How can a small helical protein cover a surface where oily side chains lie right beside polar and charged ones? It must shield the former from water while leaving the latter with suitable partners. That is the problem at this site on a SnoaL-like domain-containing protein from Burkholderia, where helices and loops supply most of the surface.

Target sequence: MPDLQTLSDHHDIRELVVAYATAIDARDFDALDAVFTSDAAIDYRAMGGIAGRYPDVKAWLRSVLPQFPQYQHMVGNLSIRFDGDTARGRTICFNPMAVAPPDGGTQVMFLGLWYVDRFVRTAHGWRIAERVEERCYGHNVPAVLADATG

Starting minibinder, 80 residues long: SDDEDDAGLTPEERERKKTAKGFKAFIDLAKYNAESQGGKAKNLLKKLNKLDKLYDKYVEKDFDKAQAIFKQAIKAVEDF

Modelled complex:
């Protein structure tokens, strides 16, 4: 039976993963500062993005995501393993994204992926220190993006 | 196809190739959207075309310079 601290840590990490999706969907990229460590190592290349440290990945997200008219990141089925003040998790992300302006018709692509995360406990709570996307699928992906999303 | 082209590449060369795919995805989407916006995005599209060509020039010769060009492209889109 997990102790109270472990149950609290599970709750906080699940809230952190949800906070990422909430920030991205709201296009509130500054809210990501409360999600990642300041130097987090992030690798989004499996789904056509970039790899780098958090400041560079944040700049890329701020530039690329507003180019999609609508999108959602639905996260769930999170598994977590603790090791003291660190944890590792694997989260499903279901990510429909609209492409092309709505007045010219809308194509929705569907991306399925996992976030594979390492979490660390900091003075300000849990944060993501490492993240790698793992590809599951891409469906209805327009030709302009097809090579990047595989 | 692309995996077969990886035969004989060093680990560094493979990482560089993966990173270059991210640039191409970014720049192609940015150019697509700039083209759809017509005249108000003309200067952005010109800049993106120049940066795309410069990236290709340096990606094999000077990868640090290629990545600096990628950052310029990111900033150009963000500022528009």
């Amino acid at each position: 039976m997990p102790d109270l601290q472990t149950l609290s840590d599970h709750h906080d990490i699940r809230e952190l993963v949800v906070a990422y999706a909430t920030a991205i969907d709201a296009r509130d990229f500054d809210a990501l500062d409360a999600v990642f460590t300041s130097d987090a190592a992030i690798d989004y290349r499996a789904m056509g993005g970039i790899a780098g440290r958090y400041p560079d990945v944040k700049a890329w997200l701020r530039s690329v995501l507003p180019q999609f008219p609508q999108y959602q990141h639905m996260v769930g089925n999170l598994s977590i393993r603790f090791d003291g003040d660190t944890a590792r998790g694997r989260t499903i992300c279901f990510n429909p994204m609209a492409v092309a302006p709505p007045d010219g018709g809308t194509q929705v692509m569907f991306l399925g992926l996992w976030y594979v995360d390492r979490f660390v406990r900091t003075a300000h709570g849990w944060r993501i220190a490492e993240r790698v996307e793992e590809r599951c699928y891409g469906h209805n992906v327009p030709a302009v993006l097809a090579d990047a999303t595989g | 196809s692309d995996d077969e082209d990886d035969a004989g590449l060093t680990p560094e060369e493979r990482e560089r190739k993966k990173t270059a795919k991210g640039f191409k995805a970014f720049i192609d989407l940015a150019k697509y959207n700039a083209e759809s916006q017509g005249g108000k995005a003309k200067n952005l599209l010109k800049k993106l075309n120049k940066l795309d060509k410069l990236y290709d020039k340096y990606v094999e010769k000077d990868f640090d310079k290629a990545q600096a060009i990628f950052k310029q492209a990111i900033k150009a889109v963000e500022d528009f």

All structures and outcomes here are predicted by a model, and none has been measured in the laboratory. The binder meets the target with its first and third helices. Each candidate makes one substitution in the reference, the best design so far, and is compared with it.

Binder Asn33, on the first helix, hydrogen-bonds to target Gln67. What follows from changing Asn33 to Gly?

Prediction: The candidate is less likely to bind, by the model. Gly33 keeps no steady contact with the target. The lost hydrogen bond probably matters, and glycine may also loosen the helix.

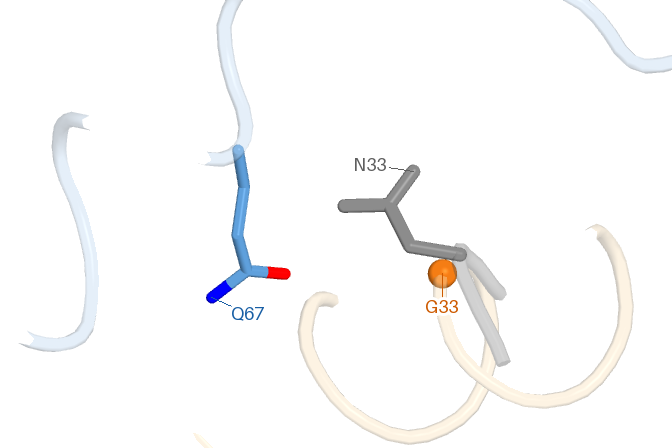
Binder Asn33 to Gly, with the old side chain in gray, the new residue in orange and target Gln67 in blue. These views use one predicted model apiece and draw its polar contacts as dashes; the discussion ignores those that don't recur across predictions.

Binder Ala30, a turn earlier, only grazes target Gln67. How does Ala30 to Asp fare?

Prediction: The model makes binding far less likely. It cannot place this binder with confidence, so there are no new contacts to interpret. One possibility is that a charged group is poorly accommodated so close to the target.

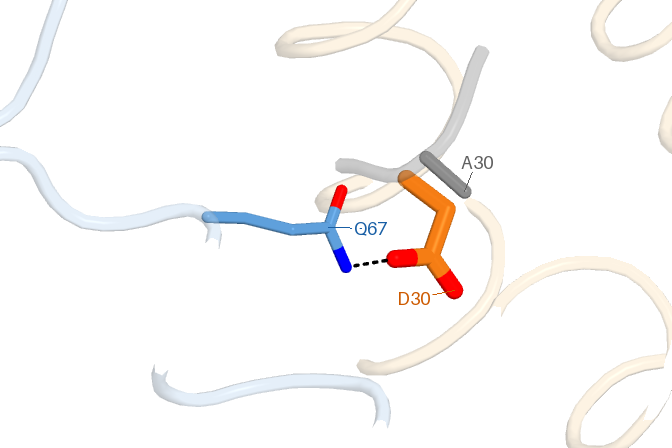
Binder Ala30 to Asp, beside target Gln67.

Starting from the same faint contact with target Gln67, what does binder Ala30 to Ser do?

Prediction: This candidate is far more likely to bind, by the model, and becomes the reference. Ser30 hydrogen-bonds to Gln67, although binder Val77 stops resting against that residue. A small, neutral hydroxyl seems to offer a partner that alanine cannot, without the charge of aspartate.

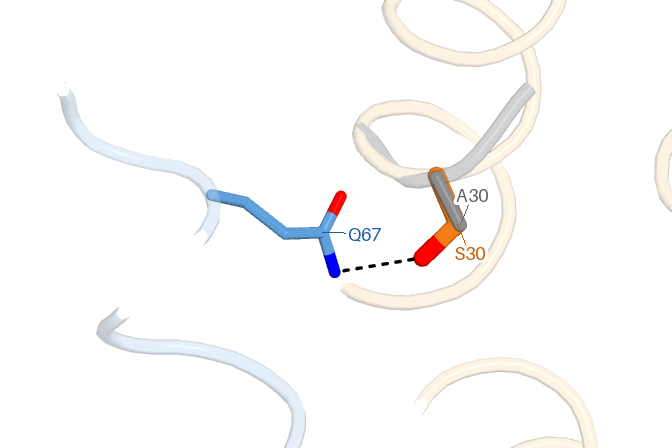
Binder Ala30 to Ser, beside target Gln67.

Binder Tyr32 lightly brushes target Pro101, Pro102 and Val144. What is the effect of Tyr32 to Trp?

Prediction: Binding is about as likely as before in the model, so Tyr32 stays. The larger ring lies against those residues and target Val99, and binder Val77 regains its contact with target Gln67. The contacts do not explain why this added packing brings no benefit.

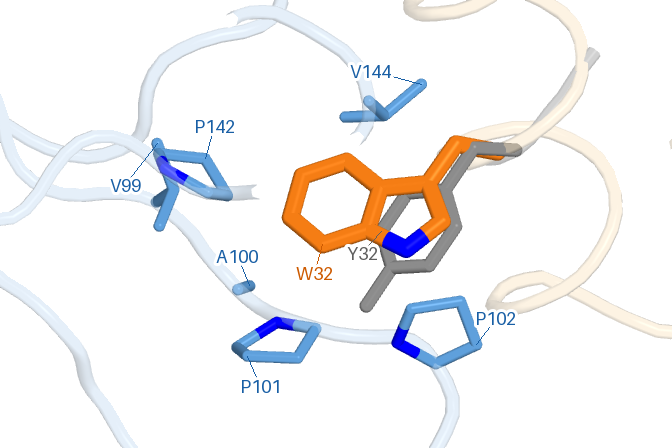
Binder Tyr32 to Trp, with target Val99, Ala100, Pro101, Pro102, Pro142 and Val144.

With Ser30 in place, binder Asn33 still hydrogen-bonds to target Gln67. How does Asn33 to Gly fare in this setting?

Prediction: By the model, it is again less likely to bind. The hydrogen bond disappears, while binder Tyr32 settles against target Ala100 and Pro101. Ser30 apparently does not make the asparagine redundant.

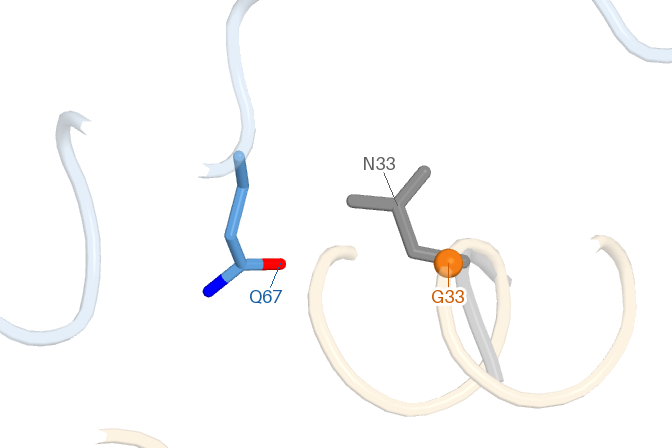
Binder Asn33 to Gly, shown with target Gln67.

Binder Leu29 rests against target Gln67 and Phe68. What comes of Leu29 to Asn?

Prediction: The modelled chance of binding falls sharply. Asn29 touches target Leu145 but loses the packing against Gln67 and Phe68. A polar amide is probably a poor replacement for hydrocarbon beside these largely oily neighbours.

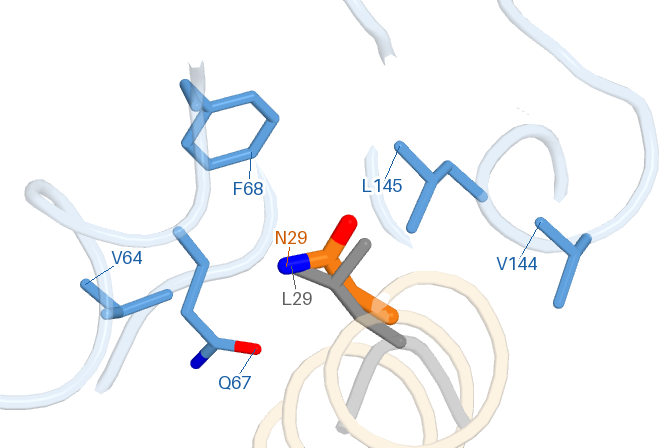
Binder Leu29 to Asn, among target Val64, Gln67, Phe68, Val144 and Leu145.

Binder Thr19, earlier in the first helix, hydrogen-bonds to Arg45 in a target loop. What does Thr19 to Asp change?

Prediction: The candidate is more likely to bind, according to the model, and Asp19 joins Ser30 in the reference. The hydrogen bond becomes a salt bridge. A negative carboxylate plausibly suits the positive arginine better than a neutral hydroxyl does.

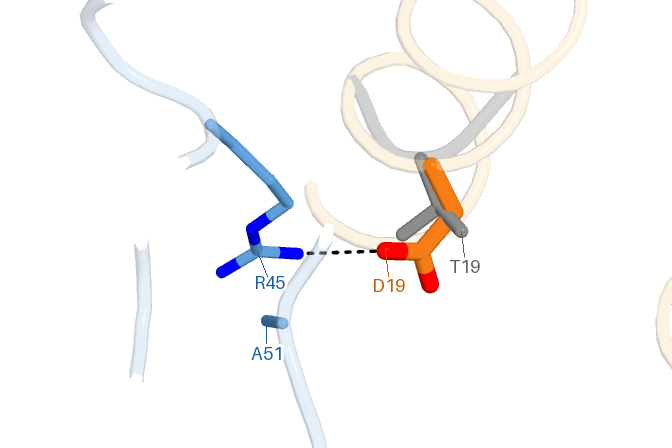
Binder Thr19 to Asp, with target Arg45 and Ala51.

Binder Lys18 lies against target Arg45, bringing positive charges together. How does Lys18 to Arg compare?

Prediction: The model finds it about equally likely to bind, and Lys18 is kept. Arg18 forms a salt bridge with target Asp43 but remains close to Arg45, and binder Glu15 loses a backbone hydrogen bond with Arg45. The gains and losses may cancel.

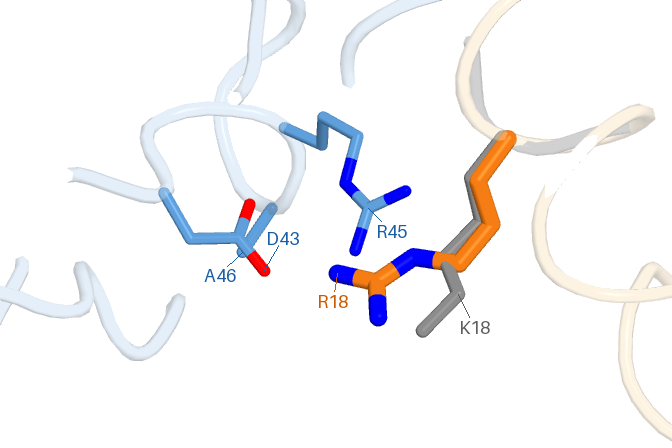
Binder Lys18 to Arg, near target Asp43, Arg45 and Ala46.

Binder Glu35, on the first helix, makes no lasting contact with the target. What happens when its charge is reversed by Glu35 to Lys?

Prediction: The modelled likelihood of binding hardly moves, and the reference stands. Lys35 finds no partner either, which suggests that this position is too far from the target for its charge to matter much.

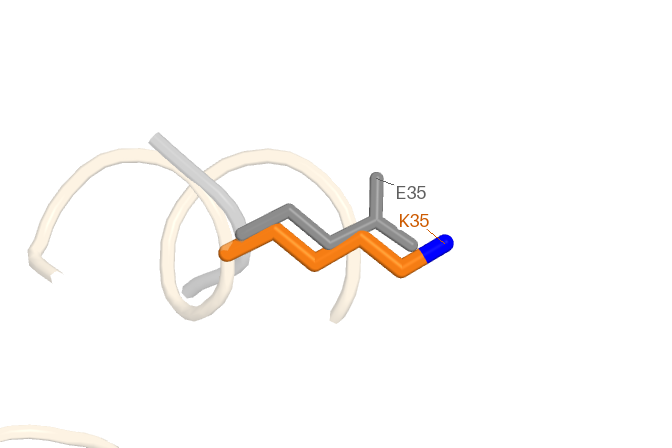
Binder Glu35 to Lys, with no target residue near enough to draw.

Binder Phe26 sits against Trp60, Ser63 and Val64 on a target helix. What does Phe26 to Leu do?

Prediction: It leaves the design far less likely to bind, by the model. Leu26 only skims those residues and target Gln67. Being hydrophobic is apparently not enough here, and the reach and broad face of the ring are probably what fill the space.

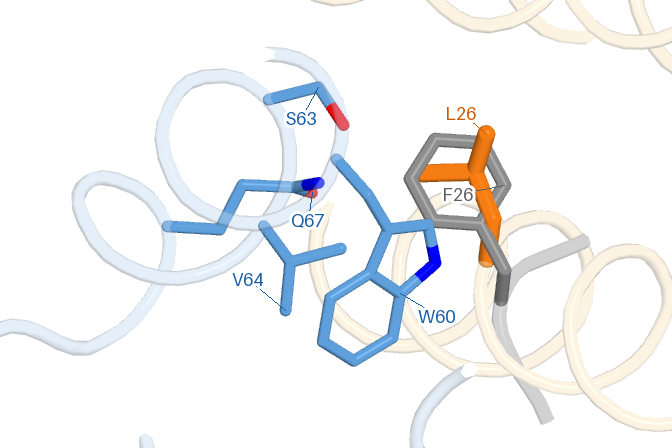
Binder Phe26 to Leu, with target Trp60, Ser63, Val64 and Gln67.

On the third helix, binder Val77 makes glancing contact with target Ser63 and Gln67. How does Val77 to Asp turn out?

Prediction: Binding becomes far less likely in the model. Asp77 hydrogen-bonds to both residues, so the contacts alone do not account for the result. Drawing a carboxylate partly out of water, with no positive partner, may cost more than those bonds return.

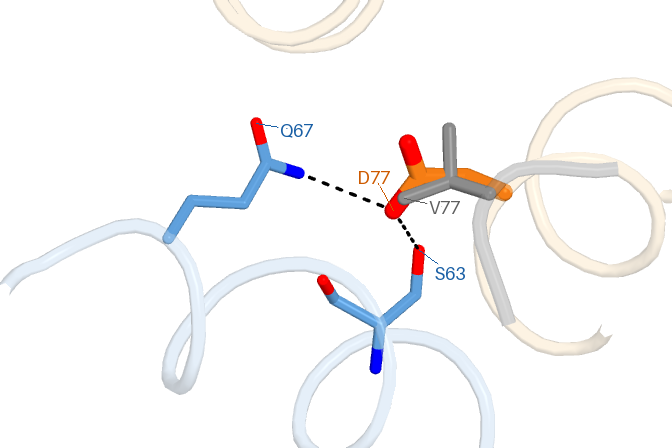
Binder Val77 to Asp, beside target Ser63 and Gln67.

Binder Lys71, also on the third helix, forms a salt bridge with target Asp56. What follows from Lys71 to Tyr?

Prediction: By the model, the candidate is about as likely to bind as the reference, which keeps Lys71. The tyrosine leans against Asp56 in place of the salt bridge. Either that charge pair contributes little or the new packing makes up for it.

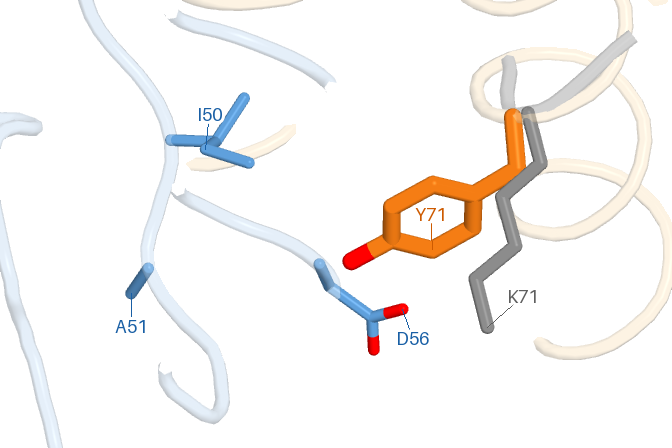
Binder Lys71 to Tyr, with target Ile50, Ala51 and Asp56.

In the current reference, binder Leu29 nestles against target Gln67, Phe68 and Leu145. What is the effect of Leu29 to Gly?

Prediction: The model rates this design far less likely to bind. Gly29 scarcely reaches Gln67 and Leu145, and new contacts elsewhere, including binder Ala25 against target Ala148, do not compensate. Removing the side chain probably leaves a gap and may destabilize the helix.

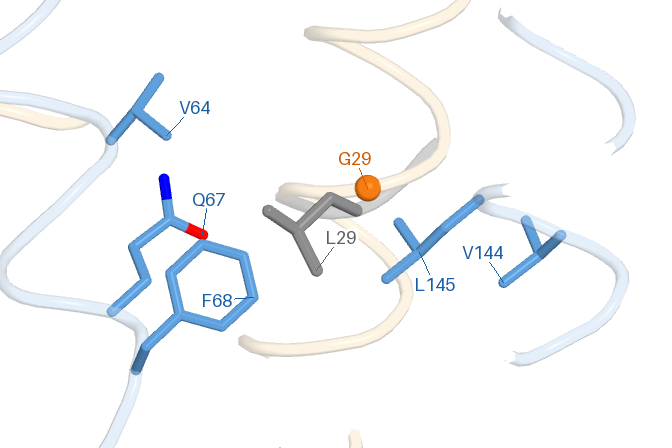
Binder Leu29 to Gly, among target Val64, Gln67, Phe68, Val144 and Leu145.

Binder Lys21 just reaches target Asp147 and Ala148. What comes of Lys21 to Tyr?

Prediction: This candidate is far less likely to bind, by the model. Tyr21 lies against target Arg45, and the whole binder shifts. Binder Glu15 loses its salt bridge and backbone hydrogen bond with Arg45 and ends up near the like charge of target Asp56. The harm probably comes from this wider rearrangement.

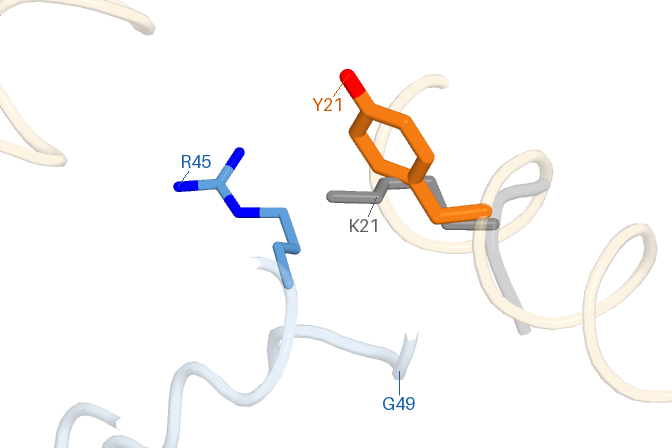
Binder Lys21 to Tyr, with the old binder overlaid on the new pose, near target Arg45 and Gly49.

Binder Leu29 has target Gln67, Phe68 and Leu145 as its packing partners. How does Leu29 to Phe fare?

Prediction: The model finds binding more likely, and Phe29 enters the reference. The ring keeps the same partners, while binder Tyr32 gains contact with target Pro101 and binder Val77 with target Gln67. A larger hydrophobic side chain probably fills this space more fully, which also fits the losses with asparagine and glycine.

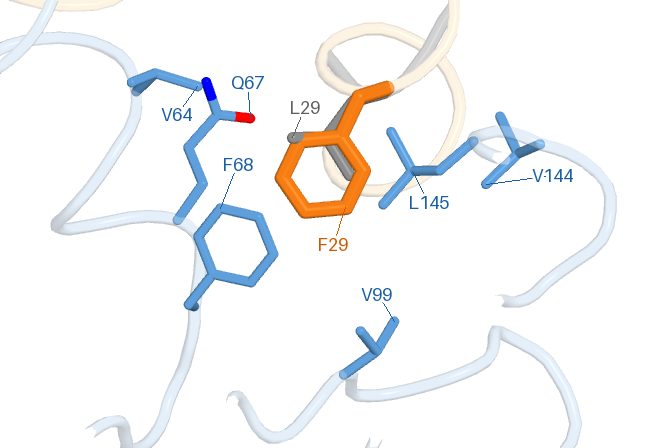
Binder Leu29 to Phe, among target Val64, Gln67, Phe68, Val99, Val144 and Leu145.

Binder Ile74 presses against target Ala59 and Trp60 and makes a backbone hydrogen bond with target Ser63. What does Ile74 to Tyr do?

Prediction: The design is less likely to bind, according to the model. Tyr74 keeps those contacts and binder Phe70 gains one with Trp60, but binder Glu78 loses its packing against Ser63, and binder Glu15 its backbone hydrogen bond with target Arg45. The local contacts offer no clear cause, though the bulkier ring may disturb how the helices sit.

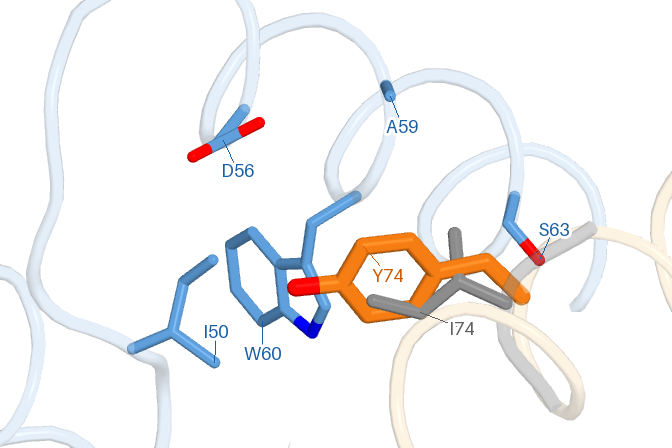
Binder Ile74 to Tyr, with target Ile50, Asp56, Ala59, Trp60 and Ser63.

The best design overall carries Thr19 to Asp, Leu29 to Phe and Ala30 to Ser. By the model, it is far more likely to bind than the starting design, and its interface is predicted with confidence.

Final sequence: SDDEDDAGLTPEERERKKDAKGFKAFIDFSKYNAESQGGKAKNLLKKLNKLDKLYDKYVEKDFDKAQAIFKQAIKAVEDF

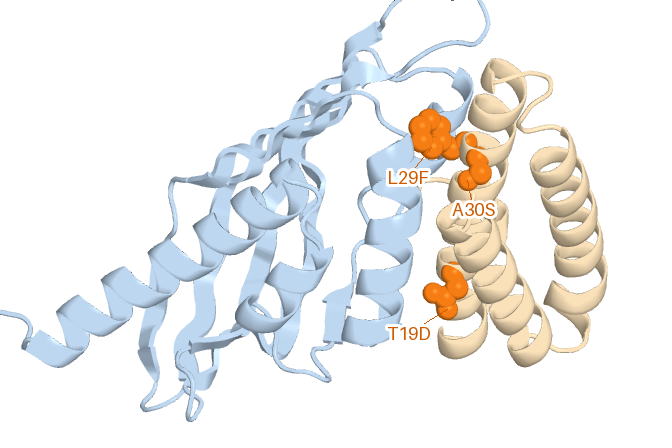
The whole final complex, with the target in pale blue, the binder in pale orange and the side chains that differ from the start as orange spheres.

The predictions favor a binder with an aromatic centre on its first helix: Phe26 against target Trp60 and Val64, and Phe29 against target Gln67, Phe68 and Leu145. Next to it, they favor neutral hydrogen-bonding partners for Gln67, supplied by binder Ser30 and Asn33. Near target Arg45 they favor negative charge, with binder Asp19 joining Glu15. On the binder's third helix, Ile74 is preferred to tyrosine and Val77 to aspartate. The substitutions tried at binder positions 18, 32, 35 and 71 make little difference.

The predictions argue against shrinking binder residues 26 or 29, making 29 polar, or placing glycine at 33, tyrosine at 21, or aspartate at 30. On this target, they favor an added carboxylate where it meets a positive partner, and uncharged side chains of a fitting size around target Ser63 and Gln67.